# A nanobody against an HNH endonuclease

The target is an HNH endonuclease, or possibly one domain of it, and the binder is a nanobody. All structures and binding effects described here are computed, and none has been measured. Numbering is sequential along each chain and follows no antibody scheme.

Target sequence: MSWLPLSGADGFFISDQGKFKSPTGRILSEFTINGSTRAVKVRKKTVQVHLAVLTTFVGPRPPGGVPWWSNGDPTDNRLVNLKWHVPNSDEAEVLVRVNRCRNGHVYSRENTKHWGTGHRICLDCEKGHPPVTQLPEVL

Starting nanobody: QLQLVESGGGLVQAGGSMRLSCAASGSDSNAYYGWHRQAPGKQRELVAAIGYRGTTYDDSVKGRFTISRDNTKNTVYLQMNSLKVEDTAVYYCARESIFSGDYEYWGQGTQVTVSS

The two are predicted to dock like this:
């Protein structure tokens, strides 16, 4: 288990296993936000575990990069399961096409309300707009 | 309160070099910084970033630009070589917060103009 300093929180450390250590050596308790995102409290602020692991051990988010869990489990925030993924142009077109809520509305900037980090609310659904029944063939 | 102050911008001939500086008023050797740019009519884009470990670059600047930091001066640099007219933009220094997962603190920006 490897420990590195946590950015913005002097005296705190983060491990490559996604564990957080206080200045007194106490291991911080994890909790879940937005259904699946693991988080800890650091000096009264919420820190998302996967983001802290990625930025500390891998490095800055690359342009267009998204977090990626190799085994598909967003609660498994060990370094070995995390990477930054930069979609290519074909993947970006698929992500736009599948960047839709359960009713087919697009999560555009104008149609998205953010709750915390990583949680999205579709404004069309919140307003009661009807489902989209046909997706675009090409983006 | 944290403040970010950019300097070093100006007019430069294509093919030339320029170094931007970003002085941070707070102390945090583990701070996570990015240089962004915004050309007229375009969206602001991340150009380069530096964290505790590692750097990243936009593909359009790889091999030409280098981000670095001097923690004893709380200063982040962007060395820009082989400048092109397309690099013309306002360049912003920003500091990311792991609390938000986003760039929270921004400088005022410095204009870089590359003439042909």
């Amino acid at each position: 288990m490897s420990w590195l300093p946590l950015s913005g929180a002097d005296g705190f450390f983060i491990s490559d296993q996604g564990k957080f250590k206080s200045p007194t050596g106490r291991i911080l308790s994890e909790f879940t936000i937005n259904g699946s995102t693991r988080a800890v409290k650091v000096r009264k602020k919420t820190v998302q575990v996967h983001l802290a692991v990625l930025t500390t051990f891998v490095g800055p988010r690359p342009p267009g990069g998204v977090p990626w869990w190799s085994n598909g489990d967003p609660t498994d925030n060990r370094l070995v399961n995390l990477k930054w993924h930069v979609p290519n142009s074909d993947e970006a077109e698929v992500l736009v096409r599948v960047n839709r809520c359960r009713n087919g509305h697009v999560y555009s900037r104008e149609n998205t309300k953010h709750w915390g980090t990583g949680h999205r609310i579709c404004l069309d659904c919140e307003k009661g707009h009807p489902p989209v029944t046909q997706l675009p063939e090409v983006l | 309160q944290l403040q970010l102050v950019e300097s070093g911008g100006g007019l430069v001939q294509a093919g030339g070099s320029m170094r931007l500086s970003c002085a941070a008023s707070g102390s945090d050797s583990n701070a996570y910084y990015g240089w962004h740019r915004q050309a007229p009519g375009k969206q602001r884009e991340l150009v380069a970033a530096i964290g505790y470990r590692g750097t990243t670059y936009d593909d359009s600047v790889k091999g030409r630009f280098t981000i670095s930091r001097d923690n004893t001066k709380n200063t982040v640099y962007l060395q820009m070589n082989s400048l092109k007219v397309e690099d013309t933009a306002v360049y912003y220094c920003a500091r990311e917060s792991i609390f938000s997962g986003d760039y929270e603190y921004w400088g005022q920006g410095t204009q870089v103009t590359v003439s042909s």

The site on the target includes an N-terminal stretch from Leu4 to Asp10 and a strand surface bearing Val42, Lys45 and Val47. It continues over a helix carrying Thr55 and Phe57 into a loop containing Pro60, Pro62 and Pro63. Each trial modifies the working design, the best so far, and is compared with it.

## Trial 1: Arg53Lys

Binder Arg53, in CDR2, rests against target Leu4 and Phe57. Its substitution by lysine is predicted to be neutral, and arginine stays. Lysine keeps the positive charge and the Leu4 contact but loses Phe57, which suggests that reaching this ring adds little.

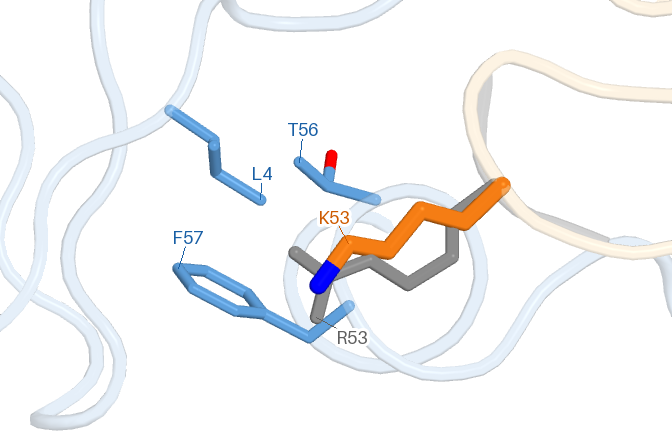
Arg53Lys, with the old side chain in gray, the new one in orange, and target Leu4, Thr56 and Phe57 in blue. Each close-up shows one of several predicted models, with close polar atoms joined by dashes; the text follows the consensus of the predictions, so the two can differ.

## Trial 2: Tyr32Thr

Binder Tyr32, in CDR1, lies against target Thr55 and Pro60. Threonine is predicted to be strongly beneficial and enters the working design.

Thr32 retains only the Pro60 contact. Nearby, binder Asp28 gains contacts with target Gly8 and Asp10 and a salt bridge to target Arg43, while binder Asn30 loses its packing against target Ser7. Removing the bulky ring may let CDR1 settle more comfortably.

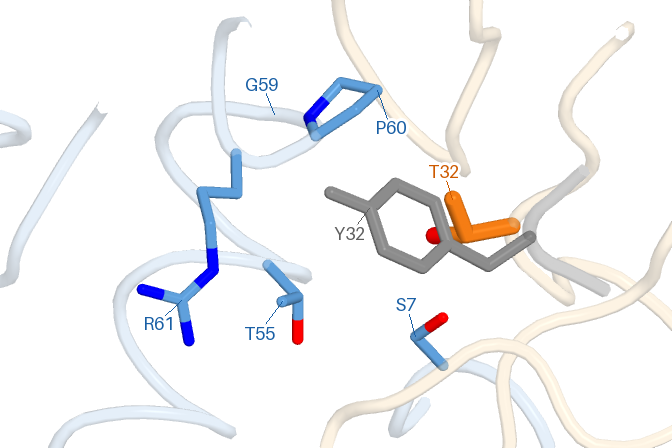
Tyr32Thr beside target Ser7, Thr55 and Pro60.

## Trial 3: Ala49Ile and Gly54Tyr

In the binder's CDR2, Ala49 sits against target Pro60 and Gly54 grazes it. Enlarging both is predicted to be severely damaging, and neither substitution is kept. The variant cannot be placed reliably on the target. Crowding around the rigid proline is a plausible cause, but either substitution could be responsible.

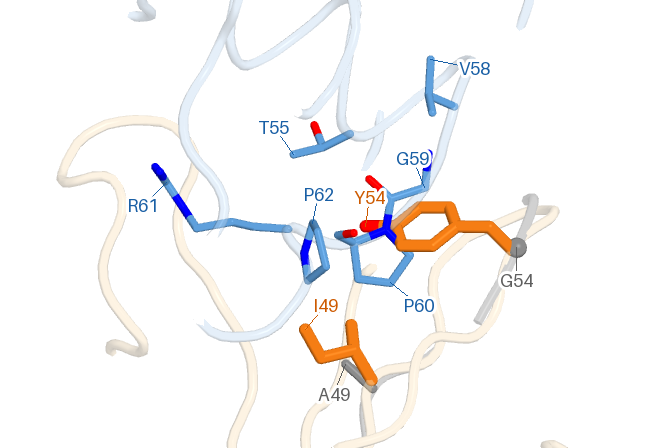
Ala49Ile and Gly54Tyr, laid onto the earlier design's pose, near target Val58, Pro60 and Pro62.

## Trial 4: Phe99Leu

Binder Phe99, in CDR3, spans target Val42, Lys45 and Val47. Leucine is expected to reduce affinity, so phenylalanine remains. Leu99 reaches only Val47. It is probably too short to cover the nonpolar patch formed by the valines and the hydrocarbon stem of the lysine.

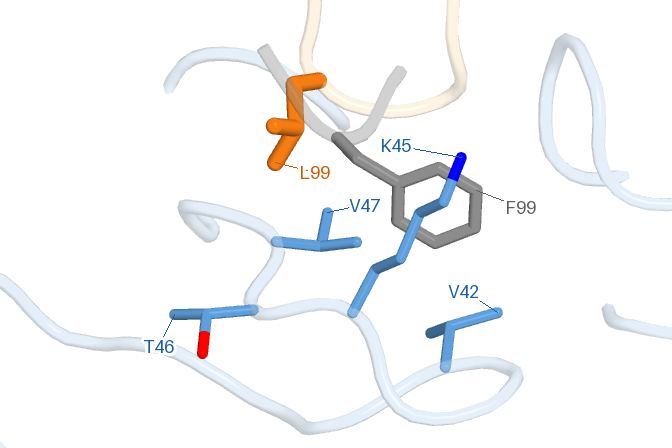
Phe99Leu with target Val42, Lys45 and Val47.

## Trial 5: Ala31Tyr and Thr56Val

Binder Ala31 brushes target Ser7 and Gly8, and binder Thr56 meets target Pro60 and Pro62. The paired substitutions come out level in the prediction and are not adopted.

Tyr31 lies against target Gly8, and Val56, a nonpolar counterpart of threonine, adds target Pro63. Losses may offset these gains: binder Asp28 parts from target Gly8 and Arg43, and binder Ser29 loses its backbone hydrogen bond to target Asp10.

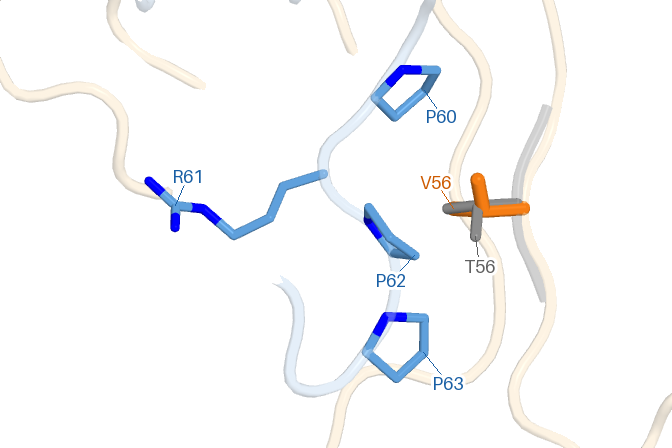
Thr56Val beside target Pro60, Pro62 and Pro63.

## Trial 6: Glu104Asp

Binder Glu104, in CDR3, has no persistent contact with the target. Shortening it to aspartate is predicted to be neutral, leaving the working design unchanged. Asp104 carries the same charge and also finds no lasting partner, which likely explains the result.

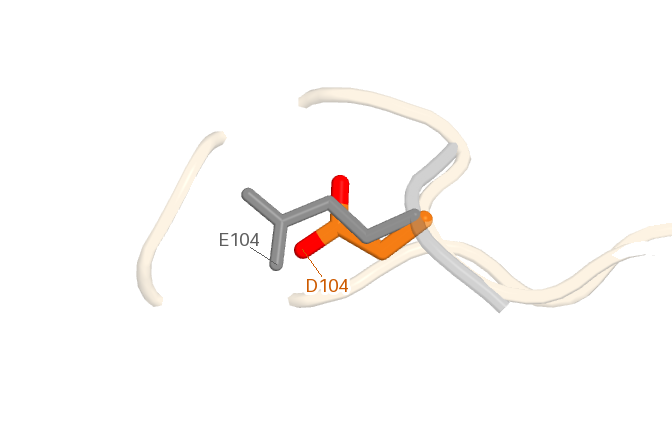
Glu104Asp, with no target residue near enough to be drawn.

## Trial 7: Ala31Tyr

Binder Ala31, in light contact with target Ser7 and Gly8, now changes alone. Tyrosine is expected neither to help nor to hurt, and alanine stays.

The ring again meets target Gly8, and binder Asp28 and Ser29 lose the same contacts as in trial 5. That exchange therefore appears to come from Tyr31, and Thr56Val seems to have made little difference.

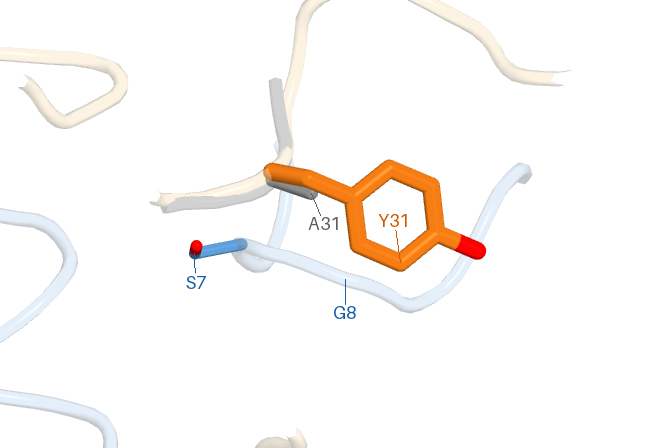
Ala31Tyr next to target Ser7 and Gly8.

## Trial 8: Ser27Pro and Phe99Met

Binder Ser27 skims target Asp10, while binder Phe99 covers target Val42, Lys45 and Val47. Together the substitutions are predicted to be tolerated without gain, and they are set aside.

Pro27 remains at the margin. Met99 keeps Lys45, loses the valines and forms a backbone hydrogen bond to target Gln48. Binder Asp28 and Asn30 gain hydrogen bonds to target Asp10 and Gly8, respectively, as binder Ser29 loses its own to Asp10. The new bonds may compensate for poorer packing, though the substitutions' separate effects are unknown.

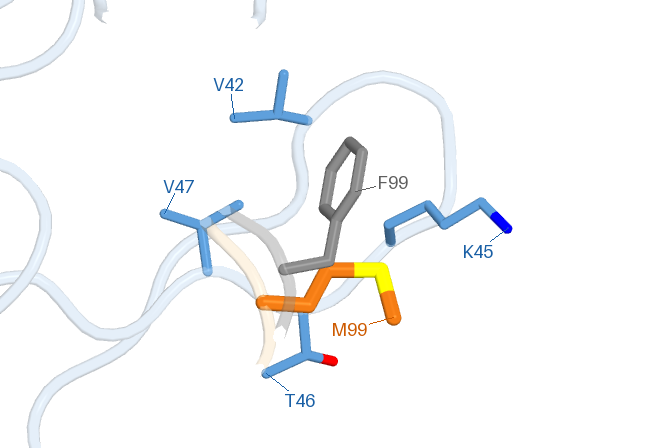
Phe99Met with target Val42, Lys45 and Val47.

## Trial 9: Ala31Tyr and Glu96Tyr

Binder Ala31 lightly touches target Ser7 and Gly8, and binder Glu96, in CDR3, only just reaches target Thr55. Tyrosine at both positions is predicted to be advantageous, and both join the working design.

Tyr31 rests on target Gly8 and Tyr96 on target Thr55, while binder Asp28 loses its packing and its salt bridge to target Arg43. Since Ala31Tyr alone is neutral, the gain points to Glu96Tyr, at least alongside Tyr31. An aromatic ring probably suits the partly nonpolar threonine better than a carboxylate, which is costly to shield from water.

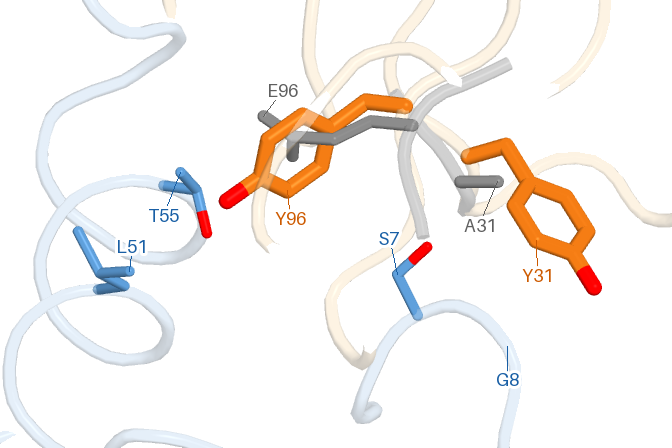
Ala31Tyr and Glu96Tyr with target Ser7, Gly8, Leu51 and Thr55.

## Trial 10: Asp28Ile and Thr32Asn

Binder Asp28 lies near the similarly charged target Asp10, and binder Thr32 contacts target Pro60. The double substitution is predicted to be neutral and is not retained.

Ile28 makes no lasting contact, and Asn32 merely brushes target Ser7, Thr55, Gly59 and Pro60. Binder Asn30 gains hydrogen bonds to target Gly8 and Asp10, binder Arg53 reaches target Phe57, and binder Ile98 leaves target Ser7. Position 32 seems to accept another compact polar residue.

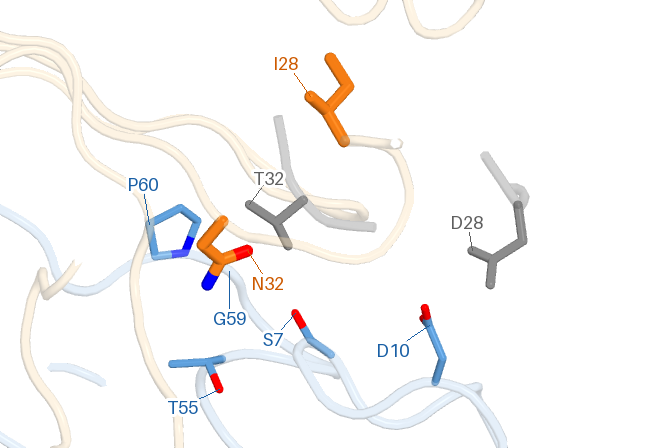
Asp28Ile and Thr32Asn near target Ser7, Asp10, Thr55 and Pro60.

## Trial 11: Tyr96Glu and Phe99Tyr

Binder Tyr96 leans on target Thr55, and binder Phe99 on target Val42, Lys45 and Val47. The variant comes out behind in the prediction and is dropped.

Glu96 scarcely reaches Thr55, and binder Ile98 loses target Ser7. Tyr99 preserves the ring's contacts and adds a hydrogen bond to the Val42 backbone. Losing Tyr96 is a likely cost, given trial 9, but Tyr99 may contribute.

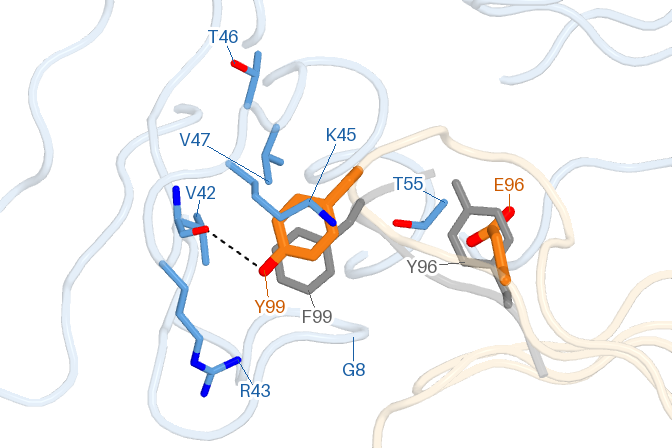
Tyr96Glu and Phe99Tyr with target Val42, Lys45, Val47 and Thr55.

## Trial 12: Thr32Tyr and Phe99Tyr

Binder Thr32 adjoins target Pro60, and binder Phe99 occupies the patch around target Val47. Tyrosine at both positions is expected to hurt, so the working design stands.

Tyr32 adds target Thr55 and a hydrogen bond to the backbone of target Arg61, while Tyr99 covers the same patch as before. Hydrogen bonds from CDR1 rearrange, and binder Tyr31 leaves target Gly8. Bulk at position 32 may displace that loop, consistent with trial 2, although the effect of Tyr99 is not isolated.

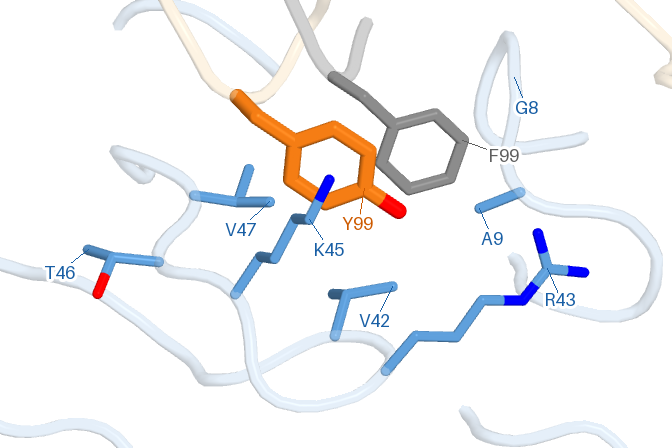
Phe99Tyr among target Val42, Arg43, Lys45 and Val47.

## Trial 13: Gly54Tyr and Thr55Trp

Binder Gly54 grazes target Val58 and Pro60, and the binder's own Thr55 just touches that proline. The substitutions are predicted to be highly deleterious and are discarded. No dependable model of the complex emerges. Gly54Tyr, shared with trial 3, may crowd the target or distort the CDR2 turn, but it is never tested alone.

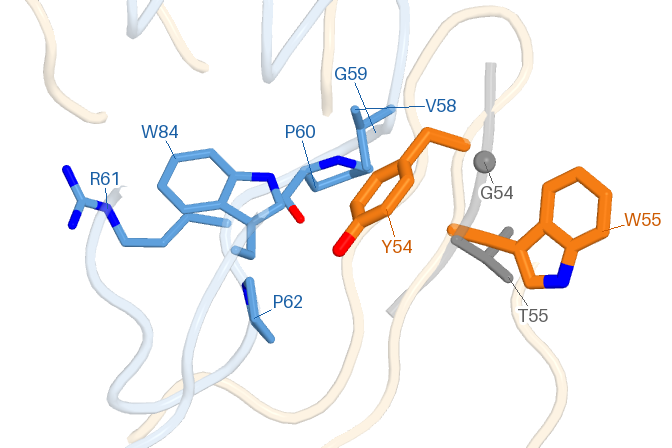
Gly54Tyr and Thr55Trp, superimposed on the earlier design's pose, near target Val58, Pro60 and Trp84.

## Trial 14: Tyr52His

Binder Tyr52, in CDR2, contacts target Leu4. Histidine is expected to leave affinity about the same and is not taken forward. The smaller ring holds no steady contact, suggesting that this interaction with Leu4 contributes little.

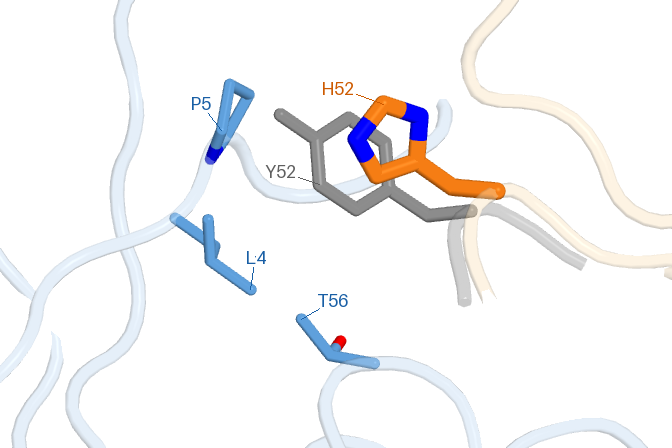
Tyr52His near target Leu4, Pro5 and Thr56.

## Trial 15: Asn30Leu

Binder Asn30 lies against target Ser7 and makes a backbone hydrogen bond to it. Leucine is predicted to be tolerated but no better, so asparagine stays. Leu30 keeps both interactions and adds target Pro5. The tolerance may arise because the hydrogen bond does not need the asparagine side chain.

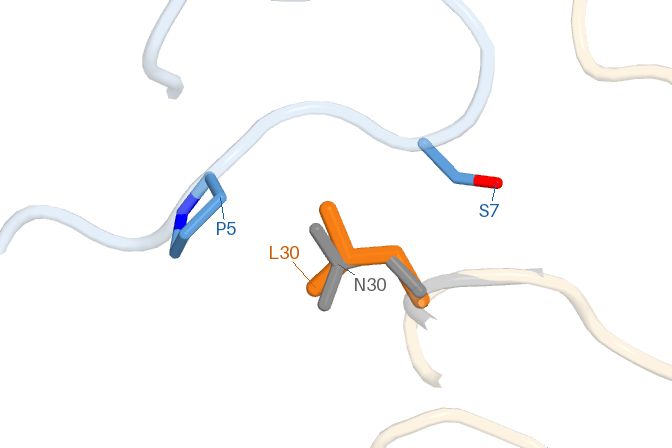
Asn30Leu beside target Pro5 and Ser7.

## Trial 16: Asp28Ile and Glu104Asp

Binder Asp28 sits near the negative charge of target Asp10, while binder Glu104 has no regular partner. The variant comes out even in the prediction and is not kept.

Neither new side chain engages the target steadily. Binder Asn30, Arg53 and Ile98 shift as in trial 10, and Asn30 also loses its backbone hydrogen bond to target Ser7. Any relief of charge repulsion appears small or offset.

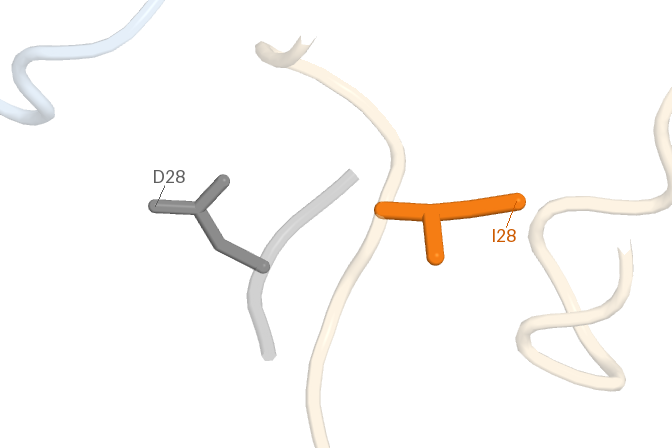
Asp28Ile, with the old binder laid onto the new pose and no target residue close enough to be drawn.

## What the target favors

The best design is that of trial 9, which carries Ala31Tyr, Tyr32Thr and Glu96Tyr. It comes out far ahead of the start in the prediction, with a confidently modelled interface.

Final nanobody: QLQLVESGGGLVQAGGSMRLSCAASGSDSNYTYGWHRQAPGKQRELVAAIGYRGTTYDDSVKGRFTISRDNTKNTVYLQMNSLKVEDTAVYYCARYSIFSGDYEYWGQGTQVTVSS

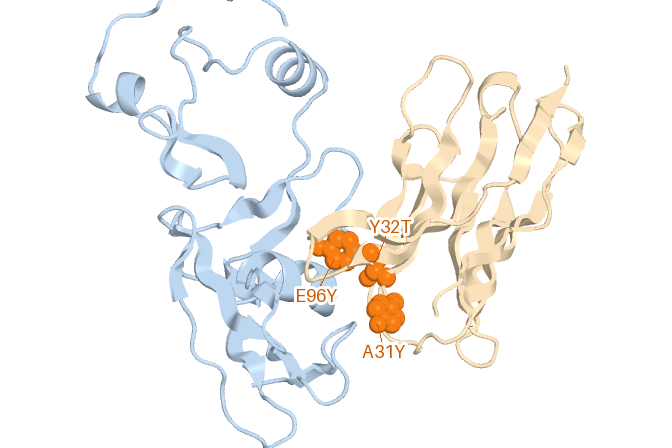
The whole final complex, with the target in pale blue, the binder in pale orange and side chains that differ from the start as orange spheres.

The predictions favor a largely nonpolar interface in which side-chain size matters. Binder position 32 does best with a compact residue such as threonine beside target Pro60, while position 96 favors tyrosine over glutamate against target Thr55. Binder Phe99 covers target Val42, Lys45 and Val47, with methionine tolerated in the one combination tried. Binder Ile98, never varied, bridges target Leu6, Ser7 and Val47, and binder Leu46, Ala49, Thr56 and Asp58 line the target's proline-rich loop.

Binder positions 27, 28, 30, 31, 52, 53, 56 and 104 accept the substitutions tried with little predicted effect, so an added contact need not bring a gain. The predictions argue against tyrosine at binder position 32, leucine at 99, and tyrosine at 54 combined with larger residues at 49 or 55. They favor keeping the side chains around target Pro60 small and placing aromatic rings from CDR3 on the target's helix and strand surface.